Antibody variants against an MmcQ-like protein

The target is an MmcQ-like protein from Bacteroidota: MNIETFRGFCLTLPHTTEDMPFGEDFLVFRIANRIFALINLNRVPMSVSLKCEPERAIELREQYPDKIVAGYHLNKKHWNTVFLESLPEALIKEMVQHSYEQVLAKVPKKEREALGV

The starting antibody Fv, with its heavy chain (HC) and light chain (LC) each numbered sequentially: VH: QVQLVESGGGVVRPGRSLRLSCAASGFTFSDYGMNWVRQAPGKGLEWVAYINPDSRLIMYRDSVKGRFTISRDDSKNTLYLQMNSLRTEDTAVYYCARDERFSVNGKADYTRIDVWGLGTTVTVSS VL: DIVMTQSPLSLSVTPGEPASISCRSSQSLLDSEGYSSLDWYLQKPGHSPQLLIYLASRRYSGVPDRFSGSGSGTEYTLKISRVEAEDVGVYYCMQDLLFPLTFGQGTKLEIK

All structures and effects on binding described here come from calculation rather than experiment.

Q: What happens when the starting design, which is the first baseline, takes the replacement LC L97D?

A: It is predicted to strengthen binding. In CDR-L3, Leu97 only grazes target Lys109, Lys110 and Glu113. Asp97 rests against Lys109, forms a salt bridge with it, and makes a backbone hydrogen bond with Lys110. A carboxylate probably suits this lysine pair better than a hydrocarbon does. The variant becomes the baseline.

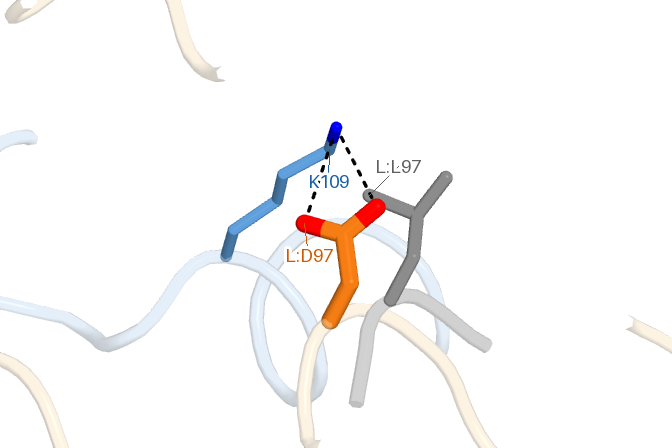
LC L97D beside target Lys109, with the old side chain in gray, the new one in orange and the target residue in blue. Each close-up shows one of several predicted models, with close polar atoms joined by dashes; the text counts only contacts that most of the models share.

Q: How does HC G33K, in CDR-H1, affect the design?

A: Predicted binding is about the same. Gly33 has no lasting target contact, whereas Lys33 forms a salt bridge with target Glu111. Among other shifts, HC Asp99 loses its salt bridge to target Lys110, so gains and losses may cancel. The baseline keeps glycine.

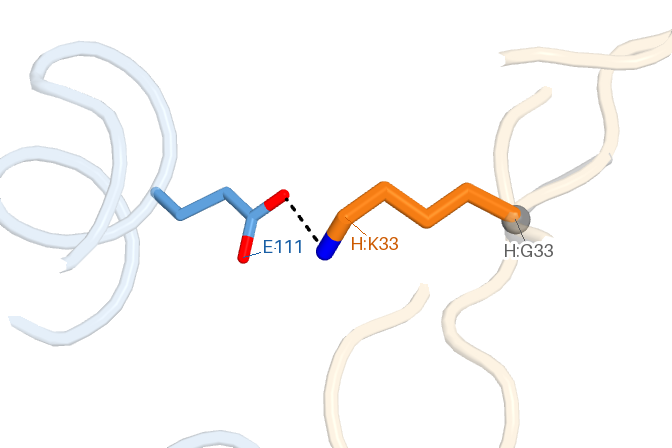
HC G33K near target Glu111, with the old binder overlaid on the new pose.

Q: What does LC D96Q do in CDR-L3?

A: The calculation favors it. Asp96 forms a salt bridge with target Lys110, and the neutral Gln96 hydrogen-bonds to that lysine instead. Elsewhere, HC Asp109 trades its salt bridge with target Lys106 for a backbone hydrogen bond, and LC Leu98 meets target Lys109. The benefit may come from this wider adjustment, since the local exchange does not obviously explain it. Gln96 joins the baseline.

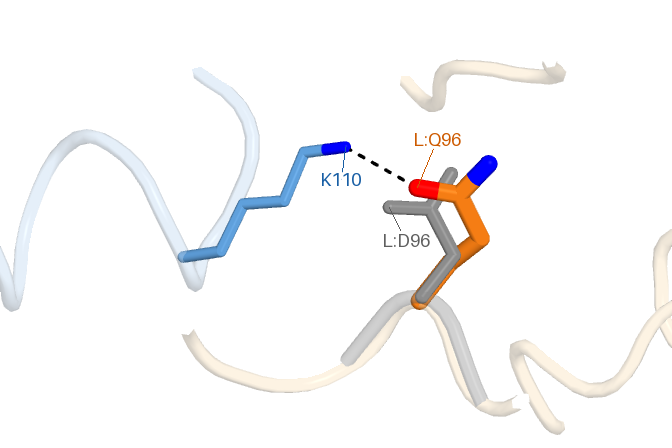
LC D96Q at target Lys110, with the old binder overlaid on the new pose.

Q: How does the design fare with HC R56S, in CDR-H2?

A: It is a far poorer predicted binder. Arg56 lies against target Thr17, and with the much shorter serine the antibody cannot be placed reliably on the target. That modest contact hardly explains so large an effect. The baseline stands.

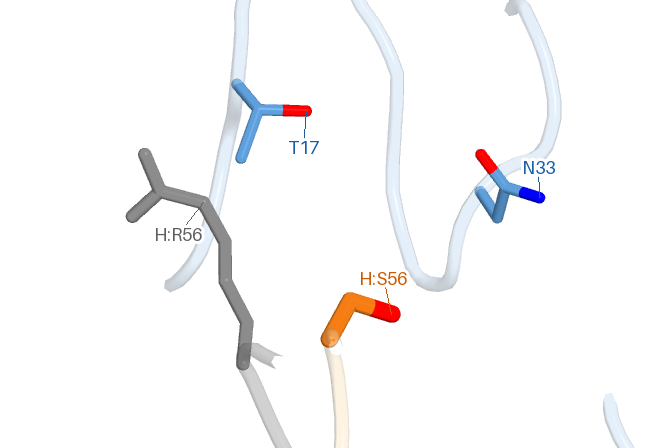
HC R56S with target Thr17 and Asn33.

Q: What comes of making HC G33K+R56S+R101E in one step?

A: The combination is predicted to strengthen binding greatly. In CDR-H3, Arg101 pairs with target Glu111, touches Pro108 and hydrogen-bonds to the backbone of Ala32, but it also sits near the positive target Arg34. Glu101 turns that like-charge encounter into a salt bridge, although it now lies near the negative Glu111. HC Lys33 supplies a salt bridge to Glu111 that glycine cannot make, and HC Ser56 gives up target Thr17 and only brushes Ala32 and Asn33.

A plausible reading is that target Arg34 and Glu111 now each have an oppositely charged partner. R101E is not tested alone, however, so the credit belongs to the group. Context clearly matters, since G33K alone makes little difference and R56S alone is strongly disfavored. All three replacements enter the baseline.

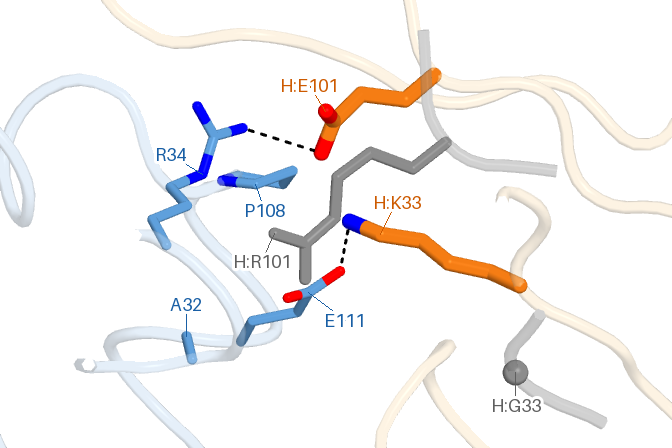
HC R101E and G33K among target Ala32, Arg34, Pro108 and Glu111.

Q: What is the effect of HC D54Y + HC D109E + LC L101P?

A: This variant is far inferior by the score. In CDR-H2, Tyr54 touches target Asn33, as Asp54 does. In CDR-H3, Glu109 keeps the backbone hydrogen bond with target Lys106 but lacks the salt bridges that Asp109 makes to Arg34 and Lys106. In CDR-L3, Pro101 loses the leucine's contact with target Lys110. The lost charge pairing and packing could both matter, but this step cannot separate them. None of the replacements is kept.

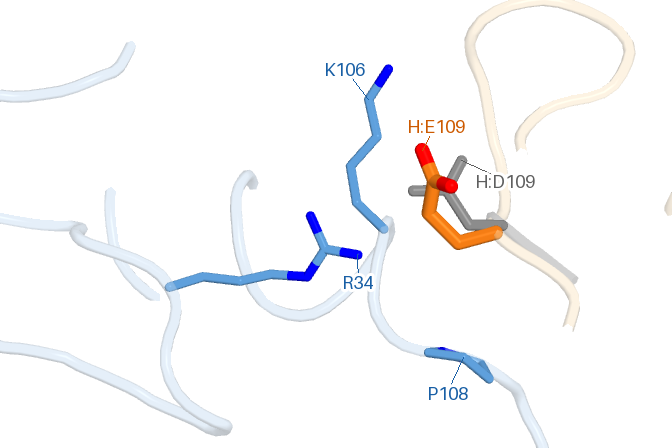
HC D109E with target Arg34, Lys106 and Pro108.

Q: How does CDR-H3 respond to HC G106Y?

A: The replacement is predicted to be very harmful. Gly106 makes only glancing contact with target Lys106, and the tyrosine variant yields no dependable model of the complex. The loop may need glycine's flexibility or lack room for a ring, though the contacts do not settle this. Gly106 stays.

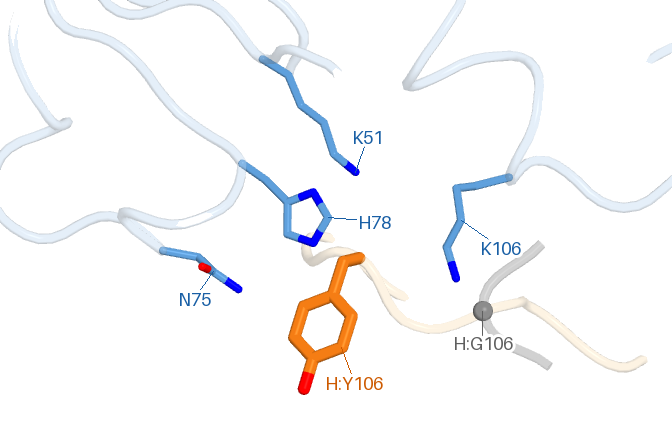
HC G106Y overlaid on the baseline pose, with target Lys51, Asn75, His78 and Lys106.

Q: What follows from LC F99P, in CDR-L3?

A: The calculation strongly disfavors it. Phe99 lies against target Lys110 and Glu111, whose side chains offer nonpolar stretches as well as charged tips. With proline, no trustworthy binding arrangement emerges. Losing the aromatic surface is a likely cause, and proline may also distort the loop. The baseline is unchanged.

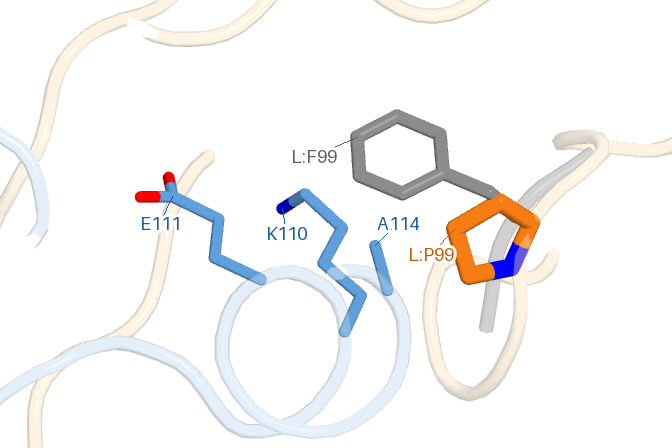
LC F99P overlaid on the baseline pose, with target Lys110, Glu111 and Ala114.

Q: What does HC D54T do in CDR-H2?

A: It is predicted to weaken binding. Asp54 rests against target Asn33, while Thr54 hydrogen-bonds to it. Farther away, HC Lys107 loses its backbone hydrogen bond to target Lys106. The new bond apparently does not make up for the aspartate's charge or shape, and Asp54 is retained.

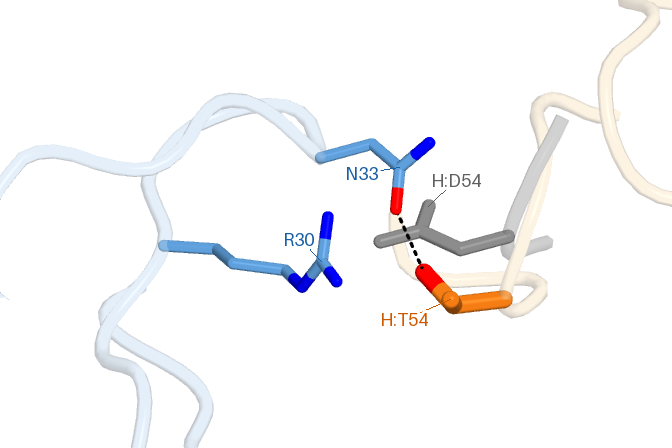
HC D54T near target Arg30 and Asn33.

Q: How does HC K33G + LC Q96D + LC D97L compare with the baseline?

A: It is a much poorer predicted binder. Returning these positions to their starting residues removes the side chains that form salt bridges with target Glu111 and Lys109, along with the glutamine that hydrogen-bonds to Lys110. The antibody's placement becomes uncertain. No single replacement can be blamed, but HC Glu101, which is still present, evidently cannot sustain the modelled interface here. The variant is set aside.

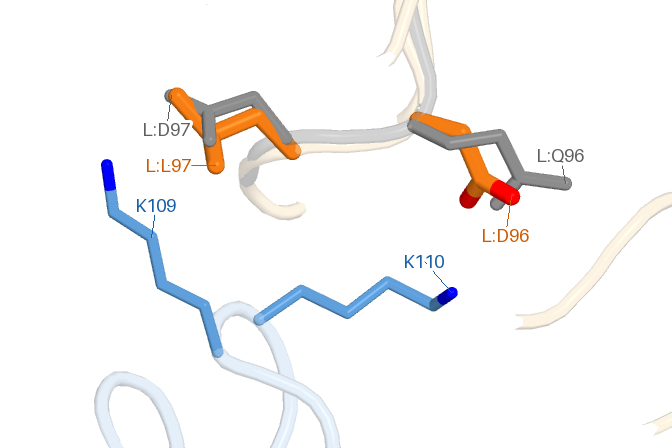
LC D97L and Q96D overlaid on the baseline pose, with target Lys109 and Lys110.

Q: What happens with HC A108G + LC D97N + LC F99V?

A: Together they are predicted to weaken binding sharply. In the baseline, Ala108 of CDR-H3 skims target Ala105, Lys106, Val107 and Arg112, LC Asp97 pairs with Lys109, and LC Phe99 covers Lys110 and Glu111. Glycine may loosen the loop, asparagine removes a charge, and valine offers less surface. The resulting complex is too uncertain to read, and the loss cannot be apportioned. The baseline stands.

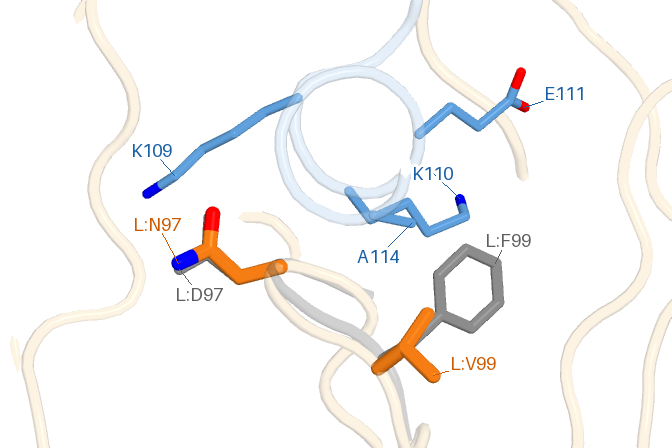
LC F99V and D97N overlaid on the baseline pose, with target Lys109, Lys110, Glu111 and Ala114.

Q: How does HC Y50H, in CDR-H2, fare?

A: By the score it is far inferior. Tyr50 hydrogen-bonds to target Glu111, which His50 scarcely reaches. LC Phe99 also loses touch with Glu111, although HC Asn52 gains a hydrogen bond to it. The smaller, more polar ring probably fills this space less well. Tyr50 stays.

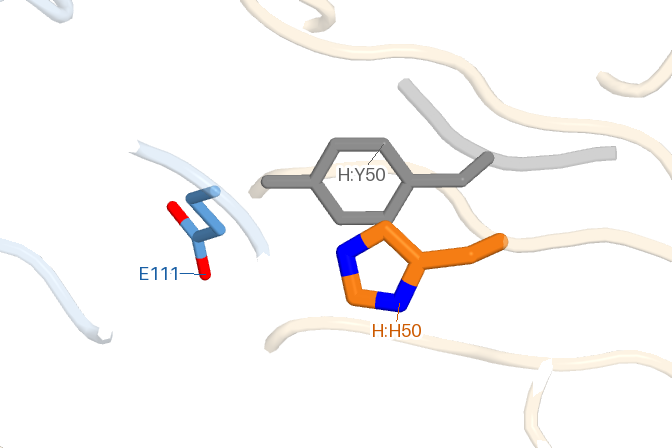
HC Y50H at target Glu111.

Q: What is the result of HC D54S?

A: The calculation disfavors it. Like threonine, serine replaces the aspartate's packing against target Asn33 with a hydrogen bond, and here the other contacts hold steady. Because serine is unbranched, threonine's branching is unlikely to be the whole problem, and the missing charge may matter in both cases. The baseline keeps Asp54.

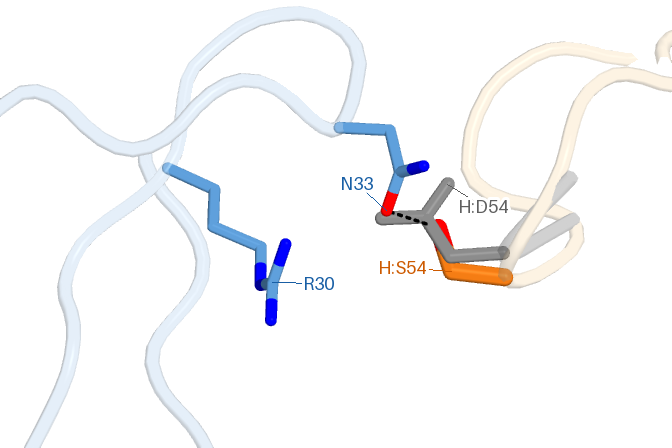
HC D54S near target Arg30 and Asn33.

Q: What about HC D54E?

A: This replacement is predicted to be harmful. Glu54 preserves both the negative charge and the contact with target Asn33. However, HC Pro53 parts from Asn33, HC Leu57 shifts from target Leu115 to Ala114, and HC Lys107 loses its backbone hydrogen bond to target Lys106. Charge alone is therefore not enough, and aspartate's shorter reach seems to count too. Glu54 is not adopted.

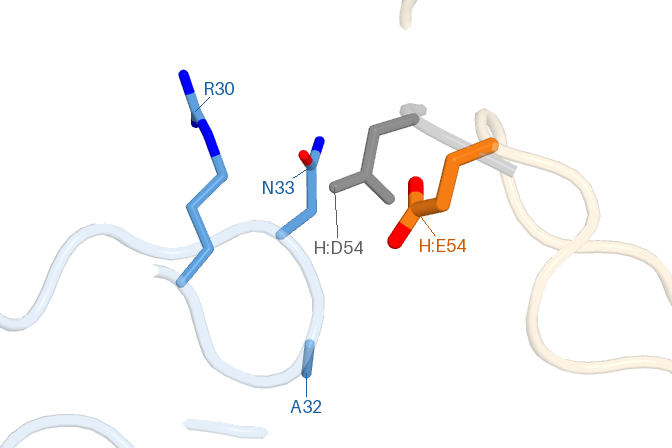
HC D54E with target Arg30, Ala32 and Asn33.

Q: How does the design respond to HC Y50F?

A: The replacement is predicted to be harmless, with no clear gain. Phe50 cannot make the tyrosine's hydrogen bond to target Glu111 but leans against that residue, as HC Lys33 now does too. Taken with the histidine result, this suggests that the six-membered ring matters more than the hydroxyl. The baseline retains tyrosine.

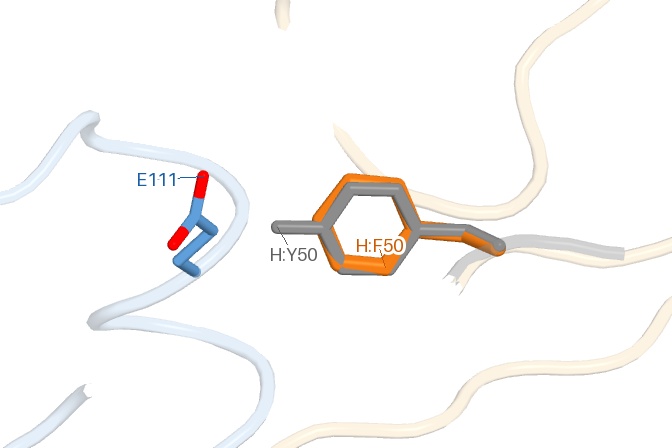
HC Y50F at target Glu111.

Q: What does LC F99D do?

A: It gives a far poorer predicted binder. The ring that lies against target Lys110 and Glu111 is gone, and no convincing complex is modelled. Aspartate might seem a match for the lysine, but it could also repel the glutamate. Since proline is strongly disfavored too, lost aromatic packing is the simplest shared explanation. Phe99 remains.

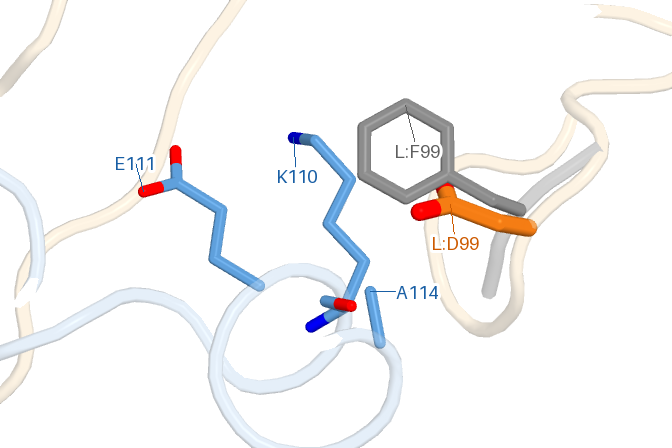
LC F99D overlaid on the baseline pose, with target Lys110, Glu111 and Ala114.

Q: What is the effect of HC S56N, in CDR-H2?

A: The variant is inferior by the score. Ser56 lightly brushes target Ala32 and Asn33, while Asn56 finds no stable partner. Its neighbors HC Pro53 and Asp54 both lose contact with Asn33, so position 56 may act through the way the loop sits. The baseline keeps serine.

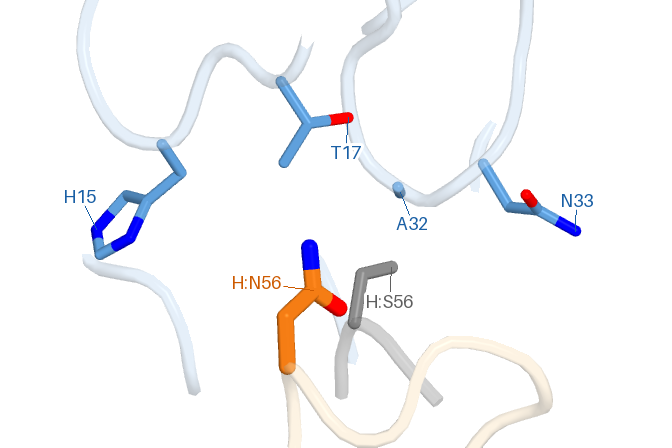
HC S56N with target His15, Thr17, Ala32 and Asn33.

The best design overall is the baseline from the fifth step, carrying HC G33K+R56S+R101E and LC D96Q+L97D. It is a far better predicted binder than the start, and its interface is modelled with confidence.

Its sequence is: VH: QVQLVESGGGVVRPGRSLRLSCAASGFTFSDYKMNWVRQAPGKGLEWVAYINPDSSLIMYRDSVKGRFTISRDDSKNTLYLQMNSLRTEDTAVYYCARDEEFSVNGKADYTRIDVWGLGTTVTVSS VL: DIVMTQSPLSLSVTPGEPASISCRSSQSLLDSEGYSSLDWYLQKPGHSPQLLIYLASRRYSGVPDRFSGSGSGTEYTLKISRVEAEDVGVYYCMQQDLFPLTFGQGTKLEIK

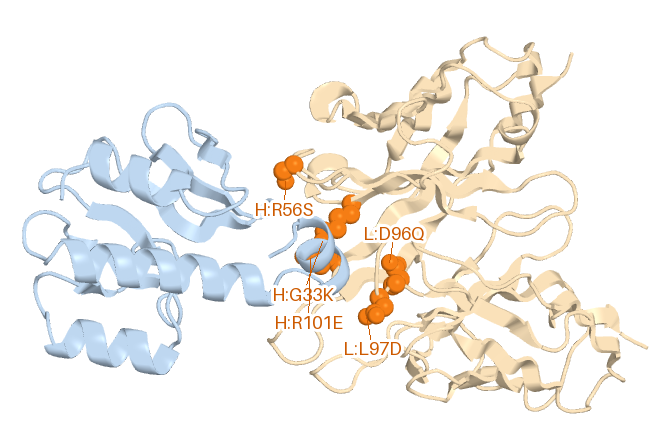
The whole final complex, with the target in pale blue, the binder in pale orange and the side chains that differ from the start as orange spheres.

Against this target, the predictions favor a binder that complements Arg34 and the charged stretch from Lys106 to Glu111. Acidic side chains meet the positive residues: HC Glu101 pairs with target Arg34, HC Asp109 with Arg34 and Lys106, and LC Asp97 with Lys109. HC Lys33 answers target Glu111, although its benefit appears only as part of a combination with HC Glu101 and Ser56. Opposite charge is not always preferred, for at LC position 96 a neutral glutamine is favored over aspartate beside target Lys110.

Around those charges, the predictions favor aromatic rings: phenylalanine at LC position 99 against target Lys110 and Glu111, and tyrosine or phenylalanine at HC position 50 against Glu111. Near target Asn33 they prefer a short acidic side chain at HC position 54 and, in the final setting, serine over asparagine at HC position 56. They argue against proline or aspartate at LC position 99, histidine at HC position 50, tyrosine in place of HC Gly106, and giving up HC Asp54 for a hydroxyl or a longer acid.